Side-chain swaps in a nanobody against a NifU family protein

The target, a bacterial NifU family protein: MEERVRTLLEQEVRPVIQRDGGDIVFMGMDGKTVQVQLQGACVGCPNSAYTLQMGVERYLKQMIPEIEGVVSV

The starting nanobody, numbered sequentially along the chain: QVQLVESGGGLAQAGGSLRLSCAASGRTSSIYSVAWFRQPPGKEREFVAAGSARLWSTYYADSVKGRFTISRDNAKNTVYLQMNSLKPEDTAVYYCAAIVFDPDAEERFLAYWGQGTQVTVSS

Co-folded model of the target and the binder:
């Protein structure tokens, strides 16, 4: 599961977030929960990091339904 | 926006084959994944298969591995589910779903669903 998650984040998600001026870094798995760090220009915007985290979770769960959630660390 | 239309459902005999199609229209270049789900009678919707848009990484539910294949034709903006060795347990409404990147949406990644197509497998 971890390698599938890493591949999706690095190859599918990260490039589009980098195009928006941000970044997402895979930090590991806590059981079935994906740990990420969100970085970039909108880090200080109210709710934007949490909202992006929800969207990334939606994508990962469609591809790997065993995932229970995505958290920012 | 993206619209998804499933087709190819119908009646099949056990051991037979069907191919489902999911035709996408609208902002199809923004699609980041397409997946098939199914809802058997009286049960919750369950995952069948998925493919990523950029590198076409595929994932299958254990119940369909080796029998079903997800594939795509980018020229037609269509994703297929080839279903072989069908069983009565495969009877369900089959849905395609997509995740779309929308830079104007706060969440960035939004889910879209088709209307579904019925597959019935008789013994």
């Amino acid at each position: 599961m971890e390698e599938r998650v890493r591949t999706l984040l690095e190859q599918e998600v990260r490039p589009v977030i980098q195009r928006d001026g941000g970044d997402i870094v895979f930090m590991g798995m806590d059981g079935k929960t994906v740990q990420v760090q969100l970085q970039g220009a909108c880090v200080g915007c109210p709710n934007s990091a949490y909202t992006l985290q929800m969207g990334v979770e939606r994508y990962l769960k469609q591809m790997i339904p065993e995932i229970e959630g995505v958290v920012s660390v | 926006q993206v619209q998804l239309v499933e087709s190819g459902g119908g009646l099949a005999q056990a051991g037979g084959s069907l191919r489902l199609s999911c035709a996408a229209s609208g902002r199809t270049s923004s699609i980041y994944s397409v997946a098939w789900f199914r809802q058997p009678p009286g049960k919750e919707r369950e995952f069948v298969a998925a493919g990523s848009a950029r590198l076409w990484s595929t994932y299958y539910a254990d119940s369909v591995k080796g029998r079903f294949t997800i594939s795509r034709d980018n020229a037609k903006n269509t994703v297929y589910l080839q279903m072989n060795s069908l069983k009565p347990e495969d009877t369900a409404v089959y849905y395609c779903a997509a995740i779309v990147f929308d830079p104007d949406a706060e969440e960035r990644f939004l889910a879209y669903w088709g209307q579904g197509t019925q597959v019935t497998v008789s013994s």

All structures and binding effects described here come from computation, not from measurement.

1. The first step is A35E in the binder's CDR1, where alanine rests against the target's Gln62. Introduced into the binder, the swap lowers the predicted affinity, so the starting design stays. The variant has no reliable placement on the target, which leaves no new contacts to inspect. Probably a site that accommodates a methyl group has little room for a long, charged side chain.

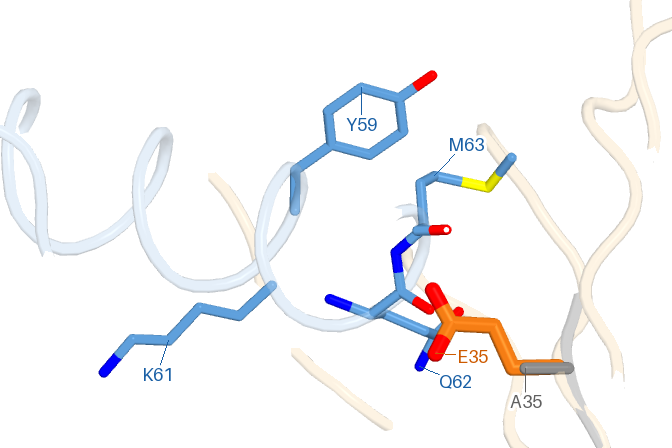
A35E laid onto the earlier design's pose, with the old side chain gray, the new one orange, and target residues Tyr59, Lys61, Gln62 and Met63 blue. Throughout, dashed lines are the polar contacts of just the one model drawn; the text goes by what most predictions agree on, which may be fewer bonds.

2. S57I changes a CDR2 serine that only grazes the target's Met63. With this swap, binding is expected to be much stronger, and the variant becomes the best design so far. Ile57 lies against Thr7 and Leu8 on a target helix. The likely benefit is that a larger, nonpolar side chain covers surface that the small, polar serine leaves open.

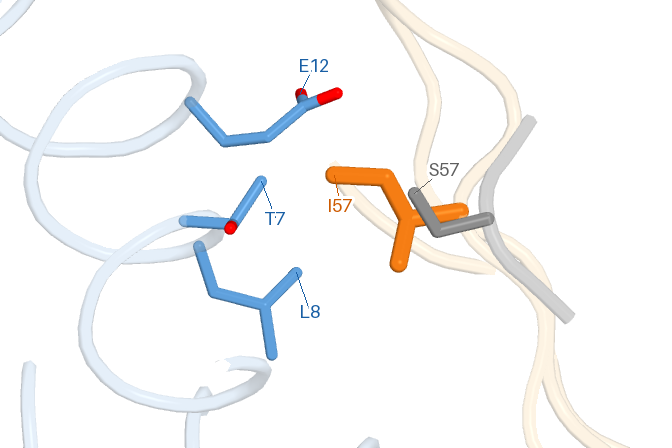
S57I with target residues Thr7, Leu8 and Glu12.

3. A50P replaces the CDR2 alanine that sits against the target's Met63. Taken on its own, it appears to disfavor binding strongly in the prediction, and Ala50 stays. No trustworthy pose emerges. Proline restricts the backbone and lacks an amide hydrogen, so it may distort the strand that presents CDR2 to the target.

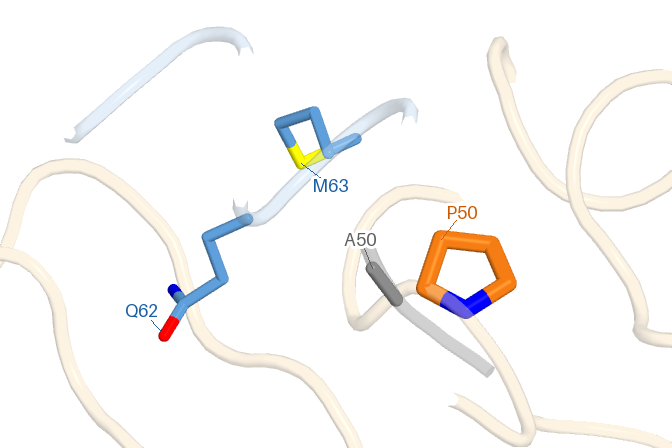
A50P laid onto the earlier design's pose, beside target residues Gln62 and Met63.

4. Y32F removes the hydroxyl from a CDR1 tyrosine that touches the target's Val16 and Tyr59. The predicted consequence for complex formation is a gain, and the swap is carried forward. Phe32 keeps both partners and adds the target's Glu12 and Val13. Elsewhere, binder Phe37 meets target Gln62 and binder Leu55 meets target Glu12, while binder Ser52 leaves target Met63. This valine-lined patch seems to prefer a wholly nonpolar side chain, which is cheaper to take out of water.

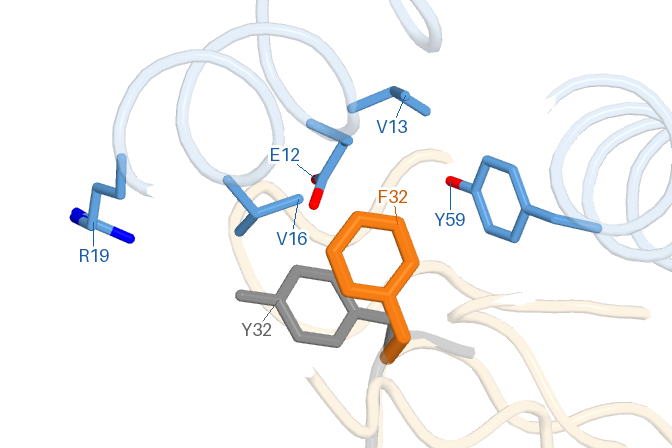
Y32F among target residues Glu12, Val13, Val16 and Tyr59.

5. L55Y alters a CDR2 leucine that leans on the target's Gln11 and Glu12 and hydrogen-bonds to the latter through its backbone. The computed affinity is essentially conserved, and the best design so far keeps Leu55. Tyr55 retains the Gln11 contact and the backbone bond, while its neighbors trade some contacts for others. A main-chain bond does not require a particular side chain, which may explain the tolerance.

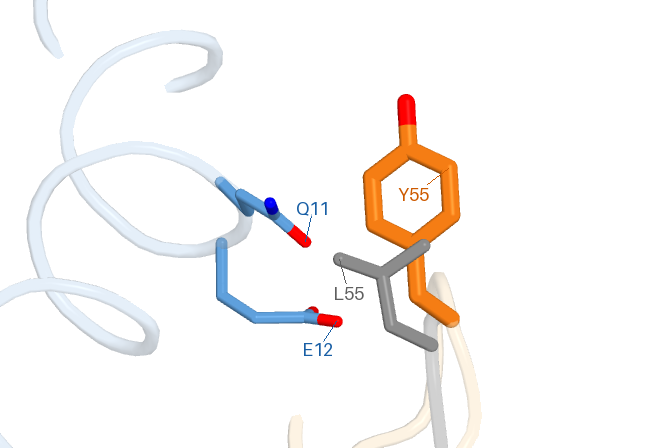
L55Y next to target residues Gln11 and Glu12.

6. A35R returns to the CDR1 alanine facing the target's Gln62. If this swap were made, binding is predicted to be severely compromised, so it is dropped. The complex cannot be modelled with confidence. Since glutamate and arginine both do harm here, size is a more plausible cause than the sign of the charge.

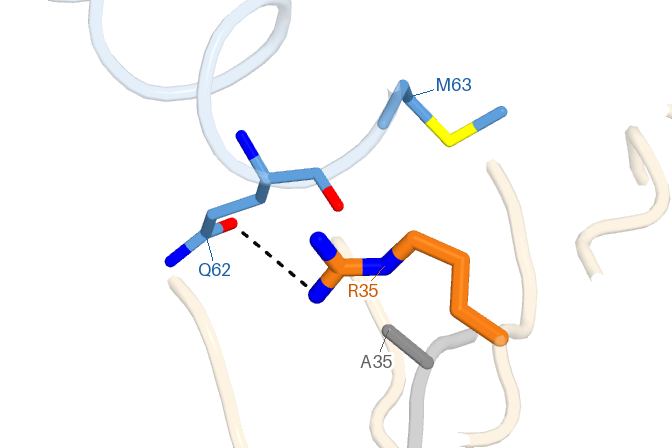
A35R with target residues Gln62 and Met63.

7. I57L moves the branch point of the CDR2 side chain lying on the target's Thr7 and Leu8. By itself, the swap looks neutral for predicted binding, and Ile57 stays. Leu57 contacts the target's Glu12 instead, and binder Thr58 loses its backbone hydrogen bond to target Arg4. The two isomers do about equally well with different partners, suggesting that nonpolar bulk matters more here than any particular contact.

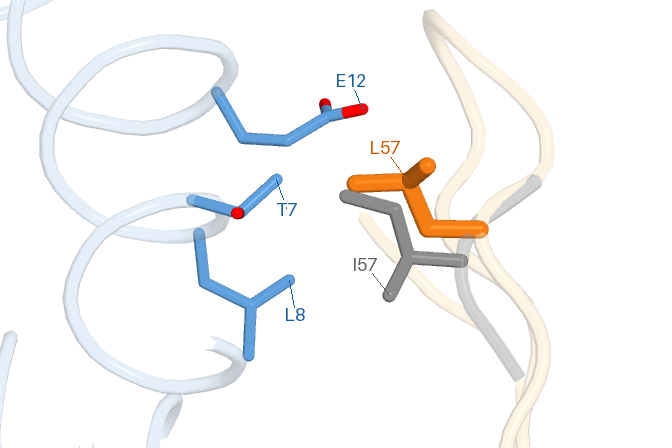
I57L beside target residues Thr7, Leu8 and Glu12.

8. F109R replaces a CDR3 phenylalanine nestled among the target's Val13, Ile17, Gly55 and Val56, with its backbone hydrogen-bonded to target Arg58. The computed result is a large loss of binding, and Phe109 is retained. The variant finds no dependable pose. The ring occupies a hydrophobic pocket between helices, where arginine would probably have to bury its charge without a partner.

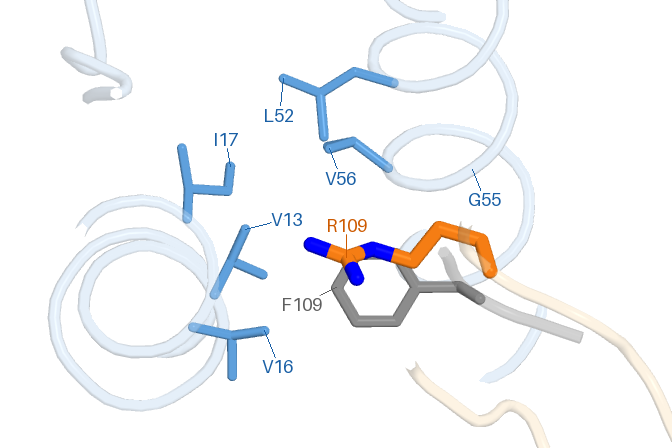
F109R among target residues Val13, Ile17, Leu52, Gly55 and Val56.

9. S52R changes a CDR2 serine that sits against the target's Glu12 and hydrogen-bonds to it. Placed in the binder, arginine gives a far lower predicted affinity, so serine stays. The binding geometry is left uncertain. One might expect a salt bridge with the glutamate, but serine already reaches it, and a much longer side chain likely crowds the interface.

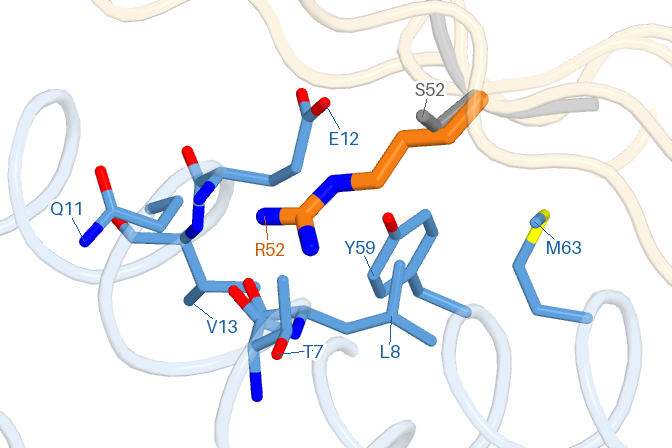
S52R laid onto the earlier design's pose, with target residues including Leu8, Glu12, Tyr59 and Met63.

10. This step combines F32P in CDR1 with F101R in CDR3. Phe32 touches the target's Glu12, Val13, Val16 and Tyr59, and Phe101 shares that Val16. With both swaps, binding is expected to be far weaker, and neither is kept. There is no convincing pose to examine. Stripping both rings from one hydrophobic patch could be responsible, as could proline's effect on the loop, but the two swaps cannot be judged separately.

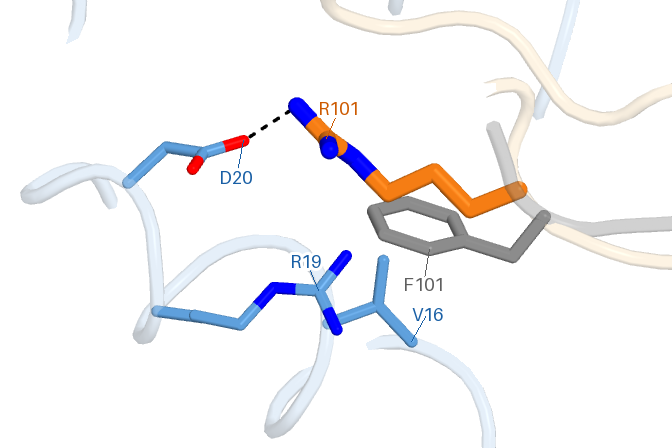
F101R with target residues Val16, Arg19 and Asp20.

11. L110H replaces a CDR3 leucine that just brushes the target's Arg58. Taken alone, it is predicted to disfavor binding, and Leu110 stays. His110 makes no persistent contact with the target, and the adjacent binder Phe109 loses its contacts with target Val13 and Val56. The effect may therefore be indirect, with leucine helping to hold the loop so that the ring seats properly.

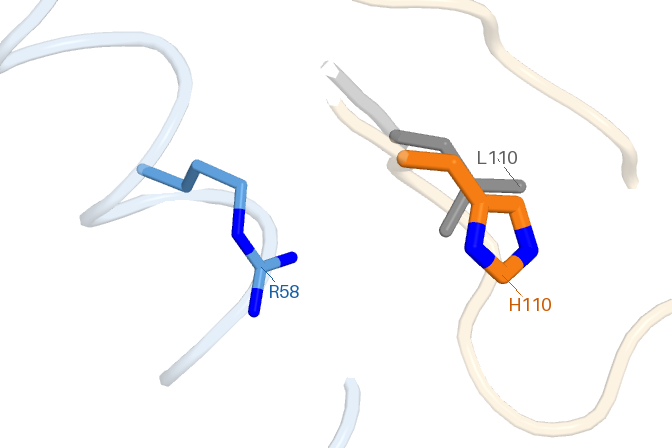
L110H near the target's Arg58.

12. F32M in CDR1 comes together with A105S in CDR3. Phe32 lies on the target's Glu12, Val13, Val16 and Tyr59, whereas Ala105 has no stable target contact. The predicted consequence is a large gain in binding, and both swaps enter the best design so far. Met32 touches only Val16 and Tyr59, and Ser105 also lacks a steady partner. Binder Ser52, Ile57 and Phe101 gain contacts with target Met63, Arg4 and Asp20, respectively, while binder Leu55, Thr58 and Phe109 give up some interactions. Flexible methionine may let the interface settle differently, but the contacts do not explain so large a gain, and neither swap can take the credit alone.

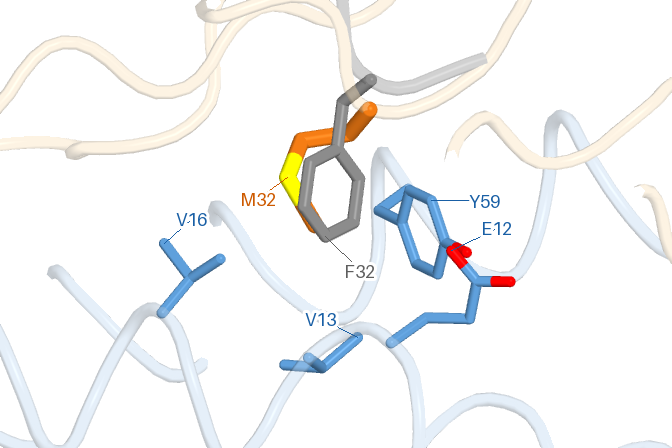
F32M among target residues Glu12, Val13, Val16 and Tyr59.

13. F109Y adds a hydroxyl to the CDR3 ring, which now contacts the target's Ile17, Leu52, Gly55 and Val56. The swap gives a sharply reduced computed affinity and is not kept. Tyr109 preserves the backbone bond to target Arg58 but exchanges target Ile17 for target Tyr59. Binder Glu107 loses its salt bridge to that arginine, and packing by binder Phe37 and Arg108 also suffers. As with arginine at this position, the pocket seems to resist a polar group, and the added length may displace the ring.

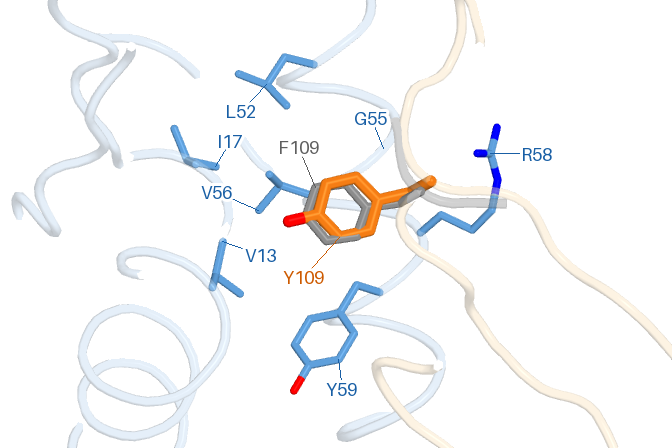
F109Y with target residues Ile17, Leu52, Gly55, Val56, Arg58 and Tyr59.

14. S52T adds a methyl group to the CDR2 serine that hydrogen-bonds to target Glu12 and touches target Met63. With threonine here, binding is expected to weaken, so Ser52 stays. Thr52 keeps the same contacts, but binder Ser33 loses target Met63, and binder Ile57 shifts from the target's Arg4 and Thr7 toward Glu12. The site is apparently tight enough that even a methyl disturbs its neighbors.

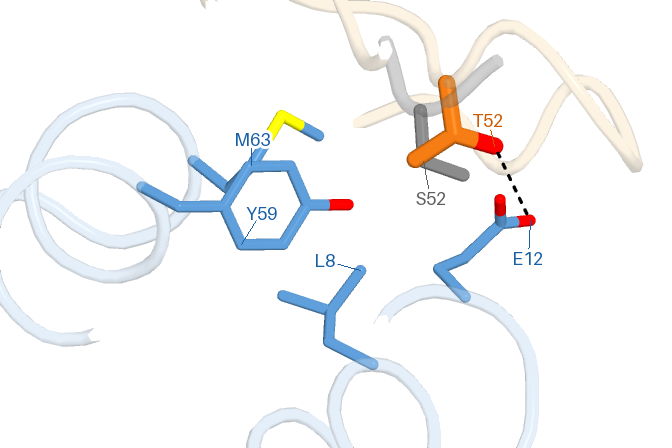
S52T beside target residues Leu8, Glu12, Tyr59 and Met63.

15. R108M replaces a CDR3 arginine that forms a salt bridge with the target's Asp20 and lies along its Leu52. On its own, the swap appears neutral for modelled binding, and Arg108 remains. Met108 rests on target Thr51 and Leu52. Its salt bridge is gone, as is the one between binder Glu107 and target Arg58, while binder Met32 reaches target Val13 and binder Pro103 reaches Asp20. Either these charge pairs contribute little, or the new packing makes up for them.

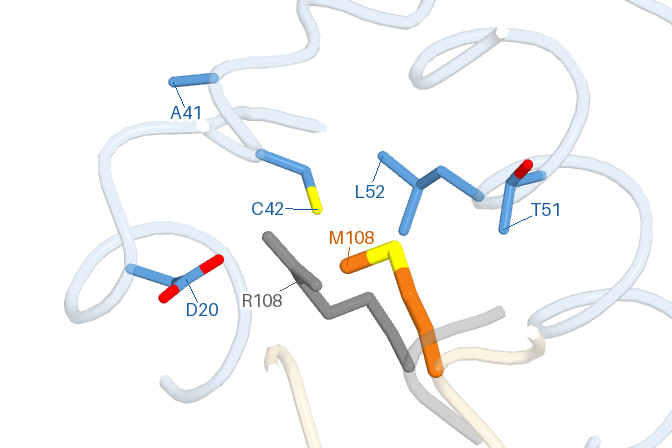
R108M with target residues Asp20, Ala41, Thr51 and Leu52.

16. This step pairs S33A in CDR1 with S52I in CDR2. Ser33 hydrogen-bonds to the target's Gln62 and touches its Tyr59 and Met63, while Ser52 bonds to target Glu12 and also touches Met63. The predicted effect on complex formation is a large loss, and both serines stay. No pose can be assigned with confidence. Both hydroxyls disappear and bulk is added at a seemingly cramped site, and either change could account for the loss.

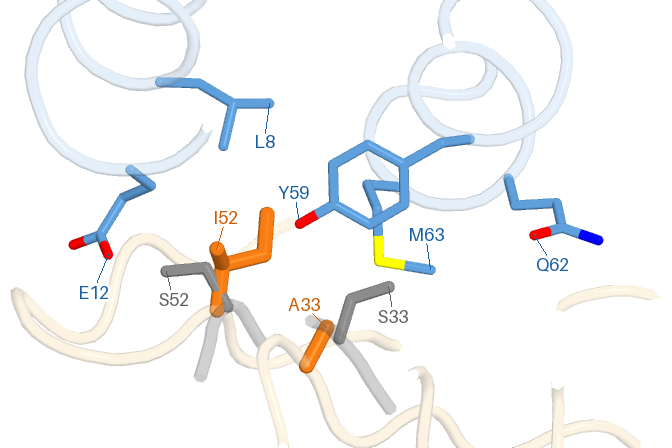
S33A and S52I with target residues Leu8, Glu12, Tyr59, Gln62 and Met63.

The best design overall carries S57I, methionine at position 32 (by way of Y32F and then F32M) and A105S. It is predicted to bind far better than the starting nanobody, and its interface is modelled with confidence.

Its sequence is: QVQLVESGGGLAQAGGSLRLSCAASGRTSSIMSVAWFRQPPGKEREFVAAGSARLWITYYADSVKGRFTISRDNAKNTVYLQMNSLKPEDTAVYYCAAIVFDPDSEERFLAYWGQGTQVTVSS

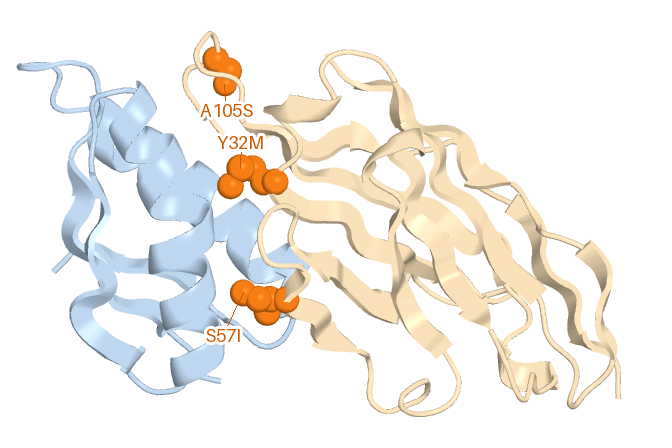
The whole final complex, with the target pale blue, the binder pale orange, and the changed side chains Met32, Ile57 and Ser105 as orange spheres.

Against this target, the predictions favor nonpolar side chains fitted to its helices. Binder position 109 does best with phenylalanine, in the pocket formed by target Ile17, Leu52, Gly55 and Val56, probably with support from binder Leu110. Position 57 benefits from isoleucine or leucine against the target's first helix. At position 32, over target Val16 and Tyr59, phenylalanine is preferred to tyrosine, and methionine does better still, though it is seen only alongside Ser105.

Between these contacts, the predictions favor keeping the binder's small residues: Ala35 and Ala50 against target Gln62 and Met63, and Ser52 bonded to target Glu12. Binder Ser33 may belong with them, but it is never changed alone. There is more latitude at binder positions 55 and 108, which accept tyrosine and methionine, respectively. The changes to avoid are polar or charged groups at 109, histidine at 110, long charged side chains at 35, proline at 50 and added bulk at 52.